Client: The target is an ArnR1-like winged helix-turn-helix domain-containing protein from Desulfobacterales.

Target sequence: MSRDIKDIKKDILDQFRAIEGEENDVIPENWLIEEYLPFLNSFEKRDFEKAIKQLAAKGFLKYEMKGSVPKLKLTEKGANLIH

Starting antibody Fv, with heavy (HC) and light (LC) chains each numbered sequentially: VH: EVQLVESGGGLVQPGGSLRLSCAASGFNLEYFAMNWVRQAPGKGLEWVGEIYNSLIDDTTHYAESVKGRFTISRDDSKNSLYLQMNSLKTEDTAVYYCARLGTNDSDNPNSVLHKHPWGQGTTVTVSS VL: DIVMTQTPLSLSVTPGQPASISCKSSQSLLWSDGTNLLNWVLQKPGQSPQRLIYEASNRSSGVPDRFSGSGSGTDFTLKISRVEAEDVGVYYCMQDYYGYTFGQGTKLEIK

Predicted structure:
Amino acid sequence: MSRDIKDIKKDILDQFRAIEGEENDVIPENWLIEEYLPFLNSFEKRDFEKAIKQLAAKGFLKYEMKGSVPKLKLTEKGANLIH
Amino acid sequence: EVQLVESGGGLVQPGGSLRLSCAASGFNLEYFAMNWVRQAPGKGLEWVGEIYNSLIDDTTHYAESVKGRFTISRDDSKNSLYLQMNSLKTEDTAVYYCARLGTNDSDNPNSVLHKHPWGQGTTVTVSS
Amino acid sequence: DIVMTQTPLSLSVTPGQPASISCKSSQSLLWSDGTNLLNWVLQKPGQSPQRLIYEASNRSSGVPDRFSGSGSGTDFTLKISRVEAEDVGVYYCMQDYYGYTFGQGTKLEIK
Repeated sequence: MSRDIKDIKKDILDQFRAIEGEENDVIPENWLIEEYLPFLNSFEKRDFEKAIKQLAAKGFLKYEMKGSVPKLKLTEKGANLIH
Repeated sequence: EVQLVESGGGLVQPGGSLRLSCAASGFNLEYFAMNWVRQAPGKGLEWVGEIYNSLIDDTTHYAESVKGRFTISRDDSKNSLYLQMNSLKTEDTAVYYCARLGTNDSDNPNSVLHKHPWGQGTTVTVSS
Repeated sequence: DIVMTQTPLSLSVTPGQPASISCKSSQSLLWSDGTNLLNWVLQKPGQSPQRLIYEASNRSSGVPDRFSGSGSGTDFTLKISRVEAEDVGVYYCMQDYYGYTFGQGTKLEIK
């Protein structure tokens, strides 16, 4: 089943919920690279990029490119959203 | 078995060009920032440049000594990293390593984050 | 470029004795999340480099606990509590704040 951008945003926020995410928490990198991204097709991977940018534009997360895997960091606004 | 294997080194004259390859196995290269590091004979390690992962930000960064002459790229279909070297100088003579340099670690031996691989290196000699 | 300066550049140690290597950066390596983006790398004779320490003080998997890293900001130290013969090689500090920069290296030899 393909995921659209709304489904991908929900998956990201649900993963933050699963770790009881707080402000400045980073999404688990092992989940992202081993459990989530490998199961997306090429269209869904492009939608993943868009989903991240849209969540960042709304102020729910930040992304930082430092480290070998990009860090998806929850903001205060994002932490309030996932409650 | 997370591995990196470099190839494409050789002897080239100053002003020439050479393209190095780095084949990755045991992990999907496109999800990671990747780096080239070199070591001149009898000298220390020198970072050459990096490419960020392709999913969010696919930018490259270079050491000042190679900026404008070297280009890092990747081919996702071949799980491979490349270093295109142009306008080569004698001071570019070195063993060239590709490496996954990052702060990630894992105690799980089945995780791709358990190792931080460097290749065995490929030798570039720039000489008249 | 961030300049990394190591001292000493050469170290000769009797087996079982401690060793200490200093690394100074030309600017702070303290990231916005409170981590210090400083690593220690060992290159044993005839081998590719391997990471020992990341984020100033975290040992990589499989690294013996006789290795420890400390420091913050611009000043960092690698300590080996009891040097063993297998520890010979060249030790580099490496920043990953902007790109990567290595120190000059510290060659460790057995006396």

Consultant: All structures and binding effects here come from computation, not measurement.

Client: What does HC G102→D do?

Consultant: Computed binding goes down. This CDR-H3 glycine only brushes target S68, and the aspartate mutant cannot be placed reliably on the target. The loop may need glycine's small size or flexibility.

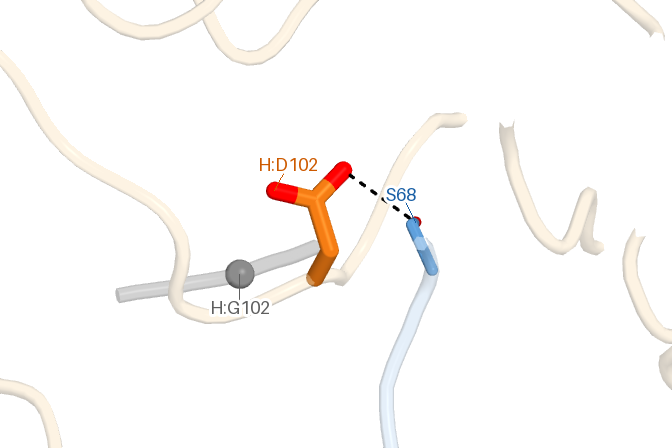
HC G102→D beside target S68, with the old side chain gray, the new one orange and the target blue. These views use one predicted model apiece and draw its polar contacts as dashes; the discussion ignores those that don't recur across predictions.

Client: And HC I56→T?

Consultant: It is predicted to be tolerated, leaving the baseline unchanged. In CDR-H2, isoleucine rests against target Y63, M65 and P70, whereas threonine just grazes target G67. Those isoleucine contacts apparently bring little net benefit.

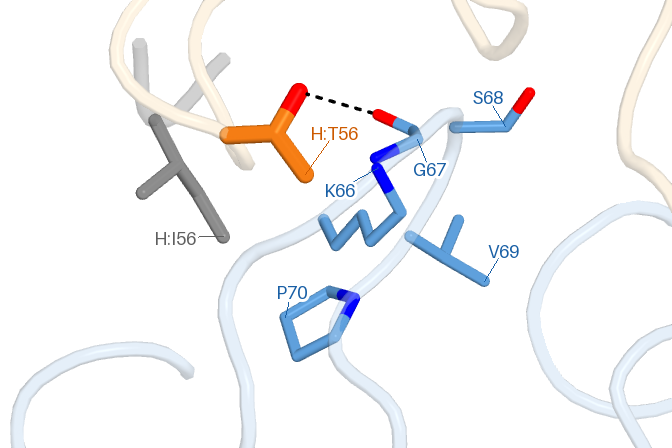
HC I56→T with target K66 through P70, the old binder overlaid on the new pose.

Client: What about LC L37→Q?

Consultant: Computed binding holds about level, so leucine stays. Both side chains lie against target K66 from CDR-L1. Glutamine adds a hydrogen bond to it, perhaps offset by the cost of shedding water.

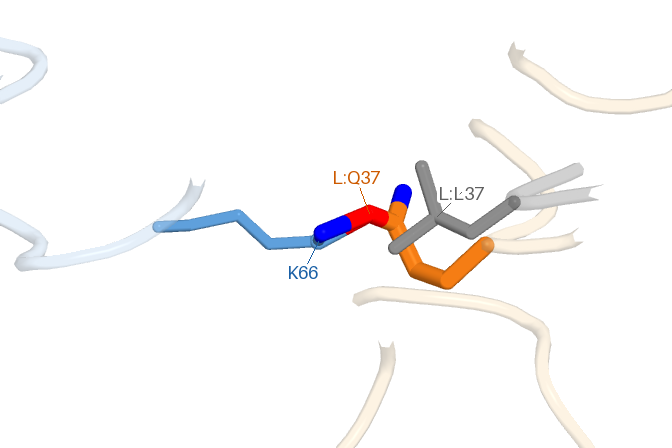
LC L37→Q beside target K66.

Client: How does LC S32→R fare?

Consultant: This mutant is a poorer predicted binder. The CDR-L1 serine has no lasting target contact, and arginine leaves the binding geometry uncertain. Contacts don't explain the drop, though positive charge may suit a loop near target K66 poorly.

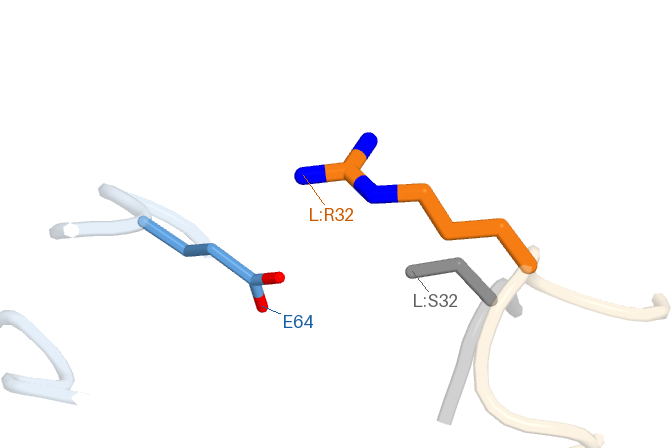
LC S32→R with target E64, the mutant overlaid on the earlier pose.

Client: What happens with LC Y97→E?

Consultant: It is predicted to weaken binding. The CDR-L3 tyrosine makes a backbone hydrogen bond to target K66; with glutamate, no dependable complex emerges. Glutamate has the same backbone atoms, so the ring may help position the loop.

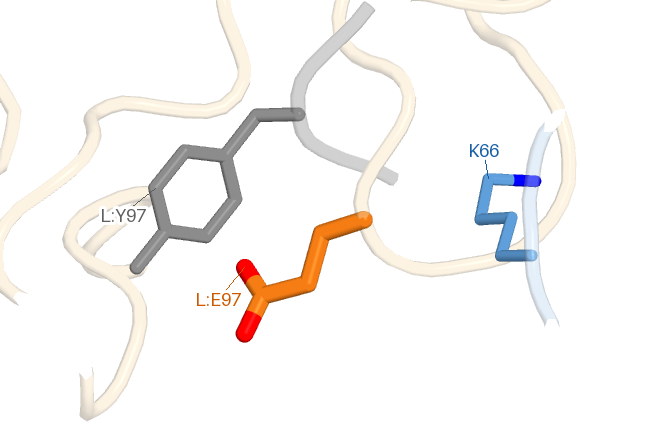
LC Y97→E beside target K66.

Client: And HC T103→W?

Consultant: Predicted binding hardly moves, and the baseline stands. In CDR-H3, threonine skims target K71, while tryptophan skims target K66, G67 and S68. HC G102 gains a backbone hydrogen bond to target S68, but the large ring itself finds little to grip.

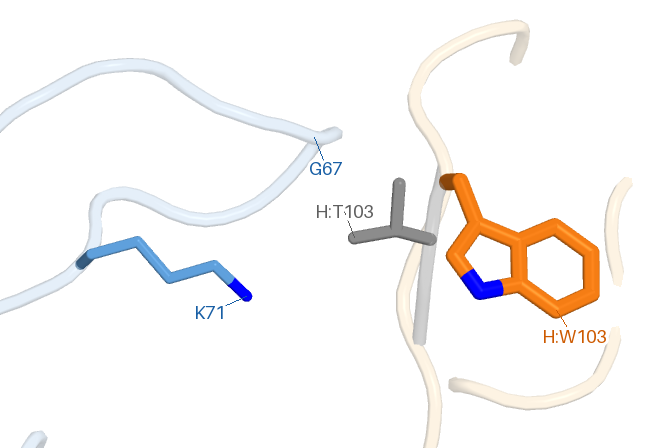
HC T103→W with target G67 and K71.

Client: What does LC W31→K do?

Consultant: The substitution is predicted to be damaging. The CDR-L1 tryptophan donates a hydrogen bond to target E64. Lysine could in principle pair with that acid, yet the mutant has no convincing bound arrangement.

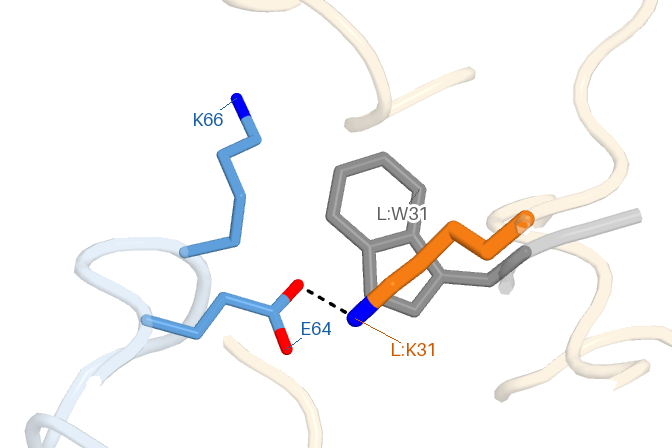
LC W31→K with target E64 and K66.

Client: How about HC I56→A?

Consultant: Computed binding goes up sharply, making this the baseline. Isoleucine's packing against target Y63, M65 and P70 shrinks to a light touch on Y63. Meanwhile, HC L55 settles against target E49 and I52, and HC D57 forms a salt bridge with target K53. Alanine may let CDR-H2 sit better against that helix, although threonine, also smaller than isoleucine, gives no such benefit.

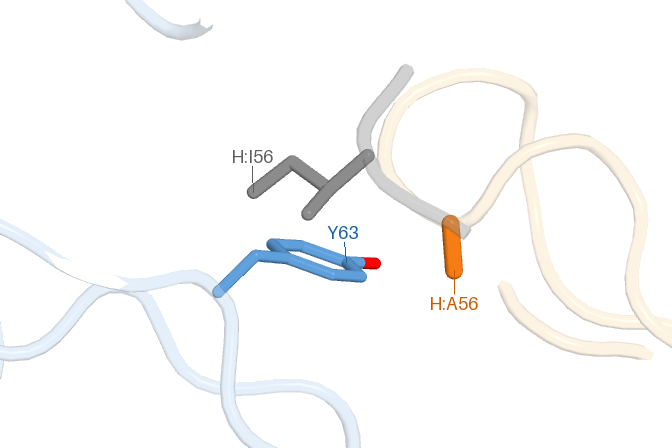
HC I56→A with target Y63, the old binder overlaid on the new pose.

Client: What follows from LC L37→K?

Consultant: It gives a much poorer predicted binder. Leucine leans on target K66, whereas the lysine mutant has no trustworthy placement. Repulsion between the lysines could contribute, as could burying a charge.

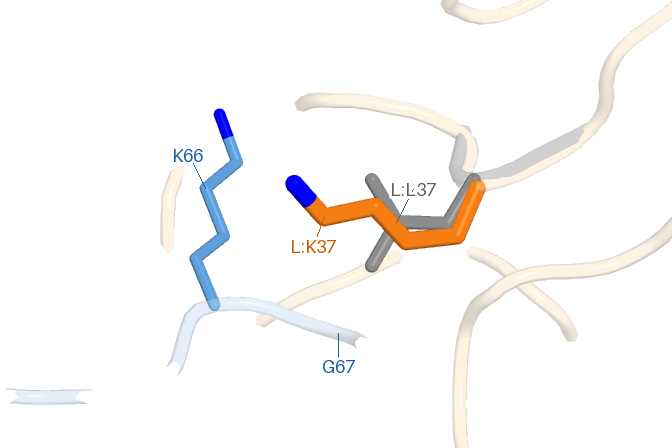
LC L37→K with target K66 and G67, the mutant overlaid on the earlier pose.

Client: And LC W31→D?

Consultant: Computed binding falls. In this baseline, tryptophan lies against target K66; aspartate instead puts negative charge near target E64. Target K66 also loses its salt bridge with LC D33 and hydrogen bond with LC T35. Since either charge does worse here, the aromatic surface probably matters.

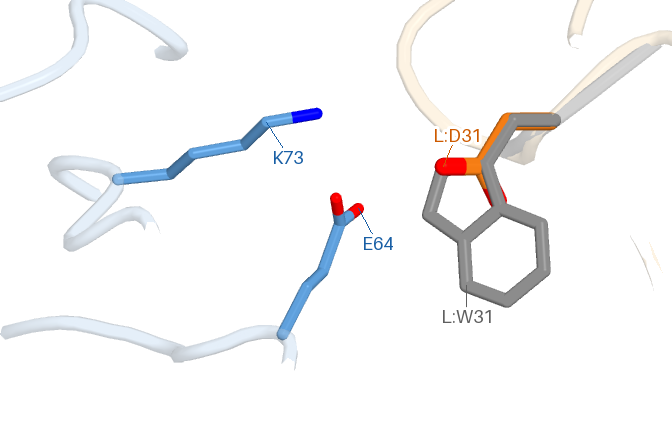
LC W31→D with target E64 and K73, the old binder overlaid on the new pose.

Client: What about LC D96→E?

Consultant: It is predicted to strengthen binding and joins the baseline. The CDR-L3 aspartate has no persistent target contact at this stage, while the longer glutamate makes a backbone hydrogen bond to target K66. The target backbone also gains hydrogen bonds at M65, from HC Y52, and at S68 and V69, from HC N104. Together these seem to outweigh losing the LC D33 and LC T35 bonds to target K66.

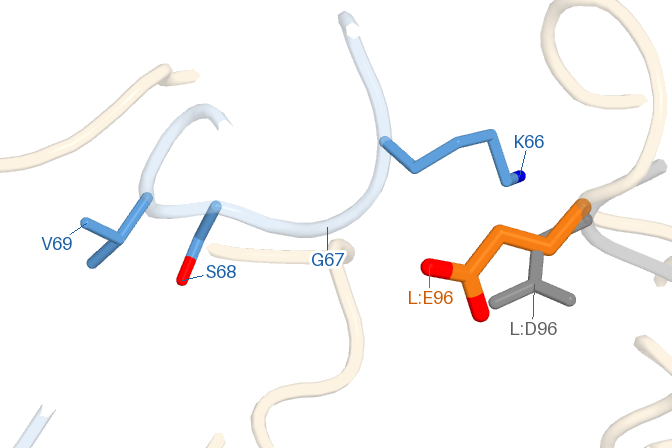
LC D96→E with target K66, G67, S68 and V69.

Client: How does HC A56→F compare?

Consultant: This mutant is a better predicted binder and becomes the baseline. Alanine now contacts target M65, whereas phenylalanine spreads across target Y63, E64, M65 and P70. HC A33 gains packing with target M65, and HC L55 a backbone hydrogen bond to target E49, although HC Y52 loses its hydrogen bond. Both alanine and phenylalanine are improvements in their turn, so size alone explains little. Perhaps the branching near the backbone in isoleucine and threonine fits poorly.

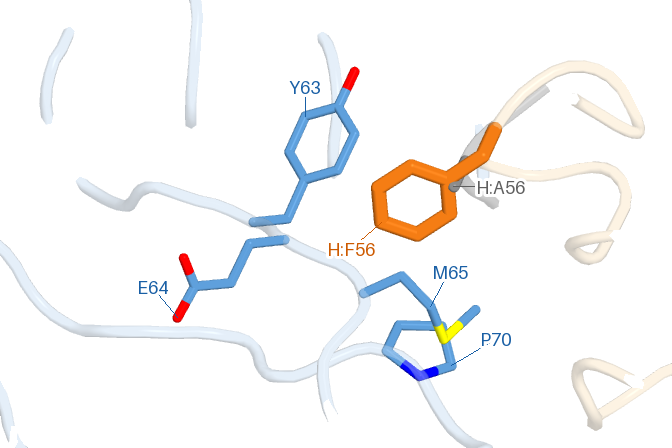
HC A56→F with target Y63, E64, M65 and P70.

Client: And HC D58→Y?

Consultant: Computed binding is essentially unchanged, so the baseline stays. Neither residue at this CDR-H2 position steadily engages the target. Elsewhere, HC L113 loses contact with target V69 at no evident cost.

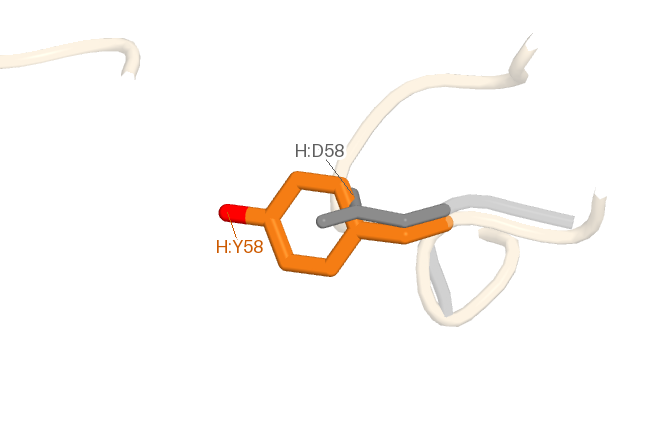
HC D58→Y, with no target residue near enough to draw.

Client: What does LC L37→D do?

Consultant: It is predicted to weaken binding severely. Leucine nestles against target K66, and aspartate yields no credible complex despite its complementary charge. With glutamine tolerated and both charges disfavored, this site seems to need a neutral side chain alongside the target lysine.

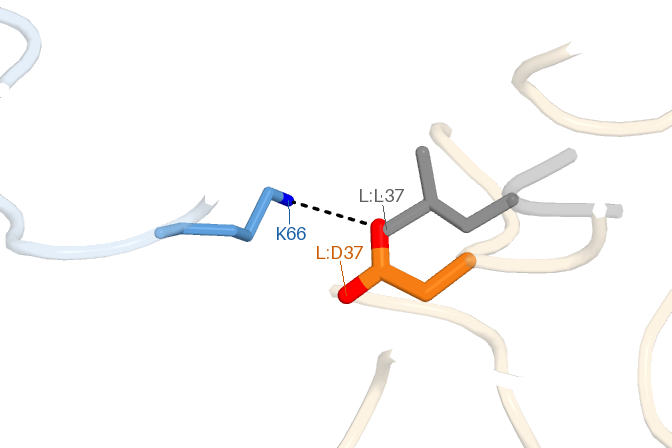
LC L37→D beside target K66.

Client: What about HC N53→V/D58→Y?

Consultant: The pair is predicted to be advantageous and is carried forward. In CDR-H2, valine meets target P70 as asparagine does, HC Y58 still lacks a steady target partner, and HC A33 loses contact with target M65. The tyrosine alone makes little difference, which points to valine, whose nonpolar surface may suit proline better. The two could still be cooperating.

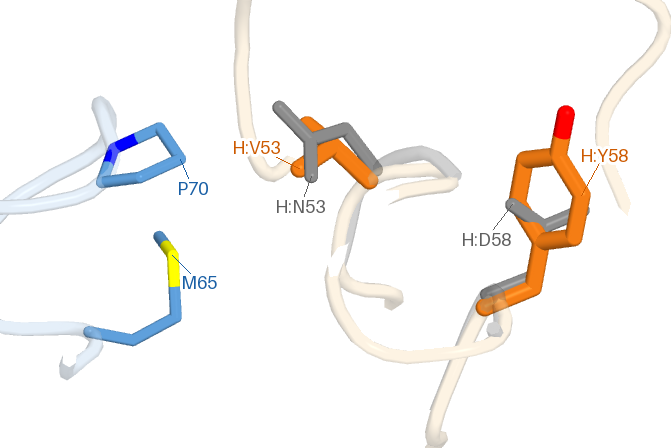
HC N53→V/D58→Y with target M65 and P70.

Client: And HC L55→F/T103→E?

Consultant: Computed binding goes down steeply, so neither is kept. Leucine contacts target E49, I52, K53, Y63 and P70. Phenylalanine adds target F48 but gives up K53, Y63 and the backbone hydrogen bond to E49. Glutamate replaces threonine's glancing contacts with a hydrogen bond to target S68. The binder shifts: despite some new packing, HC F32 leaves target S68 and V69, and HC A33 loses its backbone pairing with target S68. Neither substitution can be blamed individually.

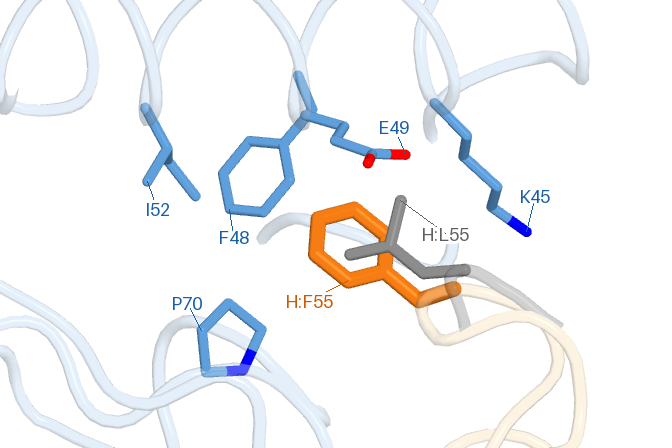
HC L55→F with target K45, F48, E49, I52 and P70, the old binder overlaid on the new pose.

Client: Which design is best overall?

Consultant: The one with HC N53→V/I56→F/D58→Y and LC D96→E, a far better predicted binder than the start.

Its sequence: VH: EVQLVESGGGLVQPGGSLRLSCAASGFNLEYFAMNWVRQAPGKGLEWVGEIYVSLFDYTTHYAESVKGRFTISRDDSKNSLYLQMNSLKTEDTAVYYCARLGTNDSDNPNSVLHKHPWGQGTTVTVSS VL: DIVMTQTPLSLSVTPGQPASISCKSSQSLLWSDGTNLLNWVLQKPGQSPQRLIYEASNRSSGVPDRFSGSGSGTDFTLKISRVEAEDVGVYYCMQEYYGYTFGQGTKLEIK

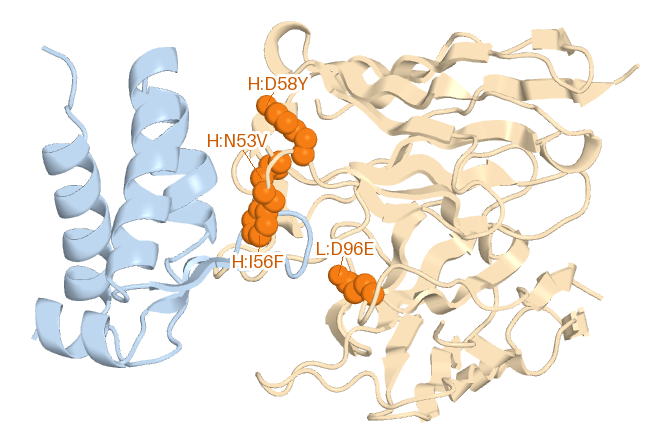
The final complex, target pale blue and binder pale orange, with side chains that differ from the start as orange spheres.

Client: What does this target want from a binder?

Consultant: The predictions favor a grip around the target's M65–P70 loop. Nonpolar CDR-H2 residues cover part of it: HC V53 on target P70, HC F56 across target Y63 to M65, and HC L55 reaching the target helix at E49, I52 and K53. HC A33 and N104 supply hydrogen bonds to target S68. Further out, HC E30 and Y31 engage target K45, and CDR-H3 meets target E29 and E34.

Around target K66, the predictions favor an aromatic LC W31 and an uncharged residue at LC 37. They also prefer glutamate to aspartate at LC 96, though its direct contact does not persist in the final complex. They disfavor either charge at LC 31 or 37, arginine at LC 32, acidic replacements for HC G102 or LC Y97, and the combination HC L55→F/T103→E.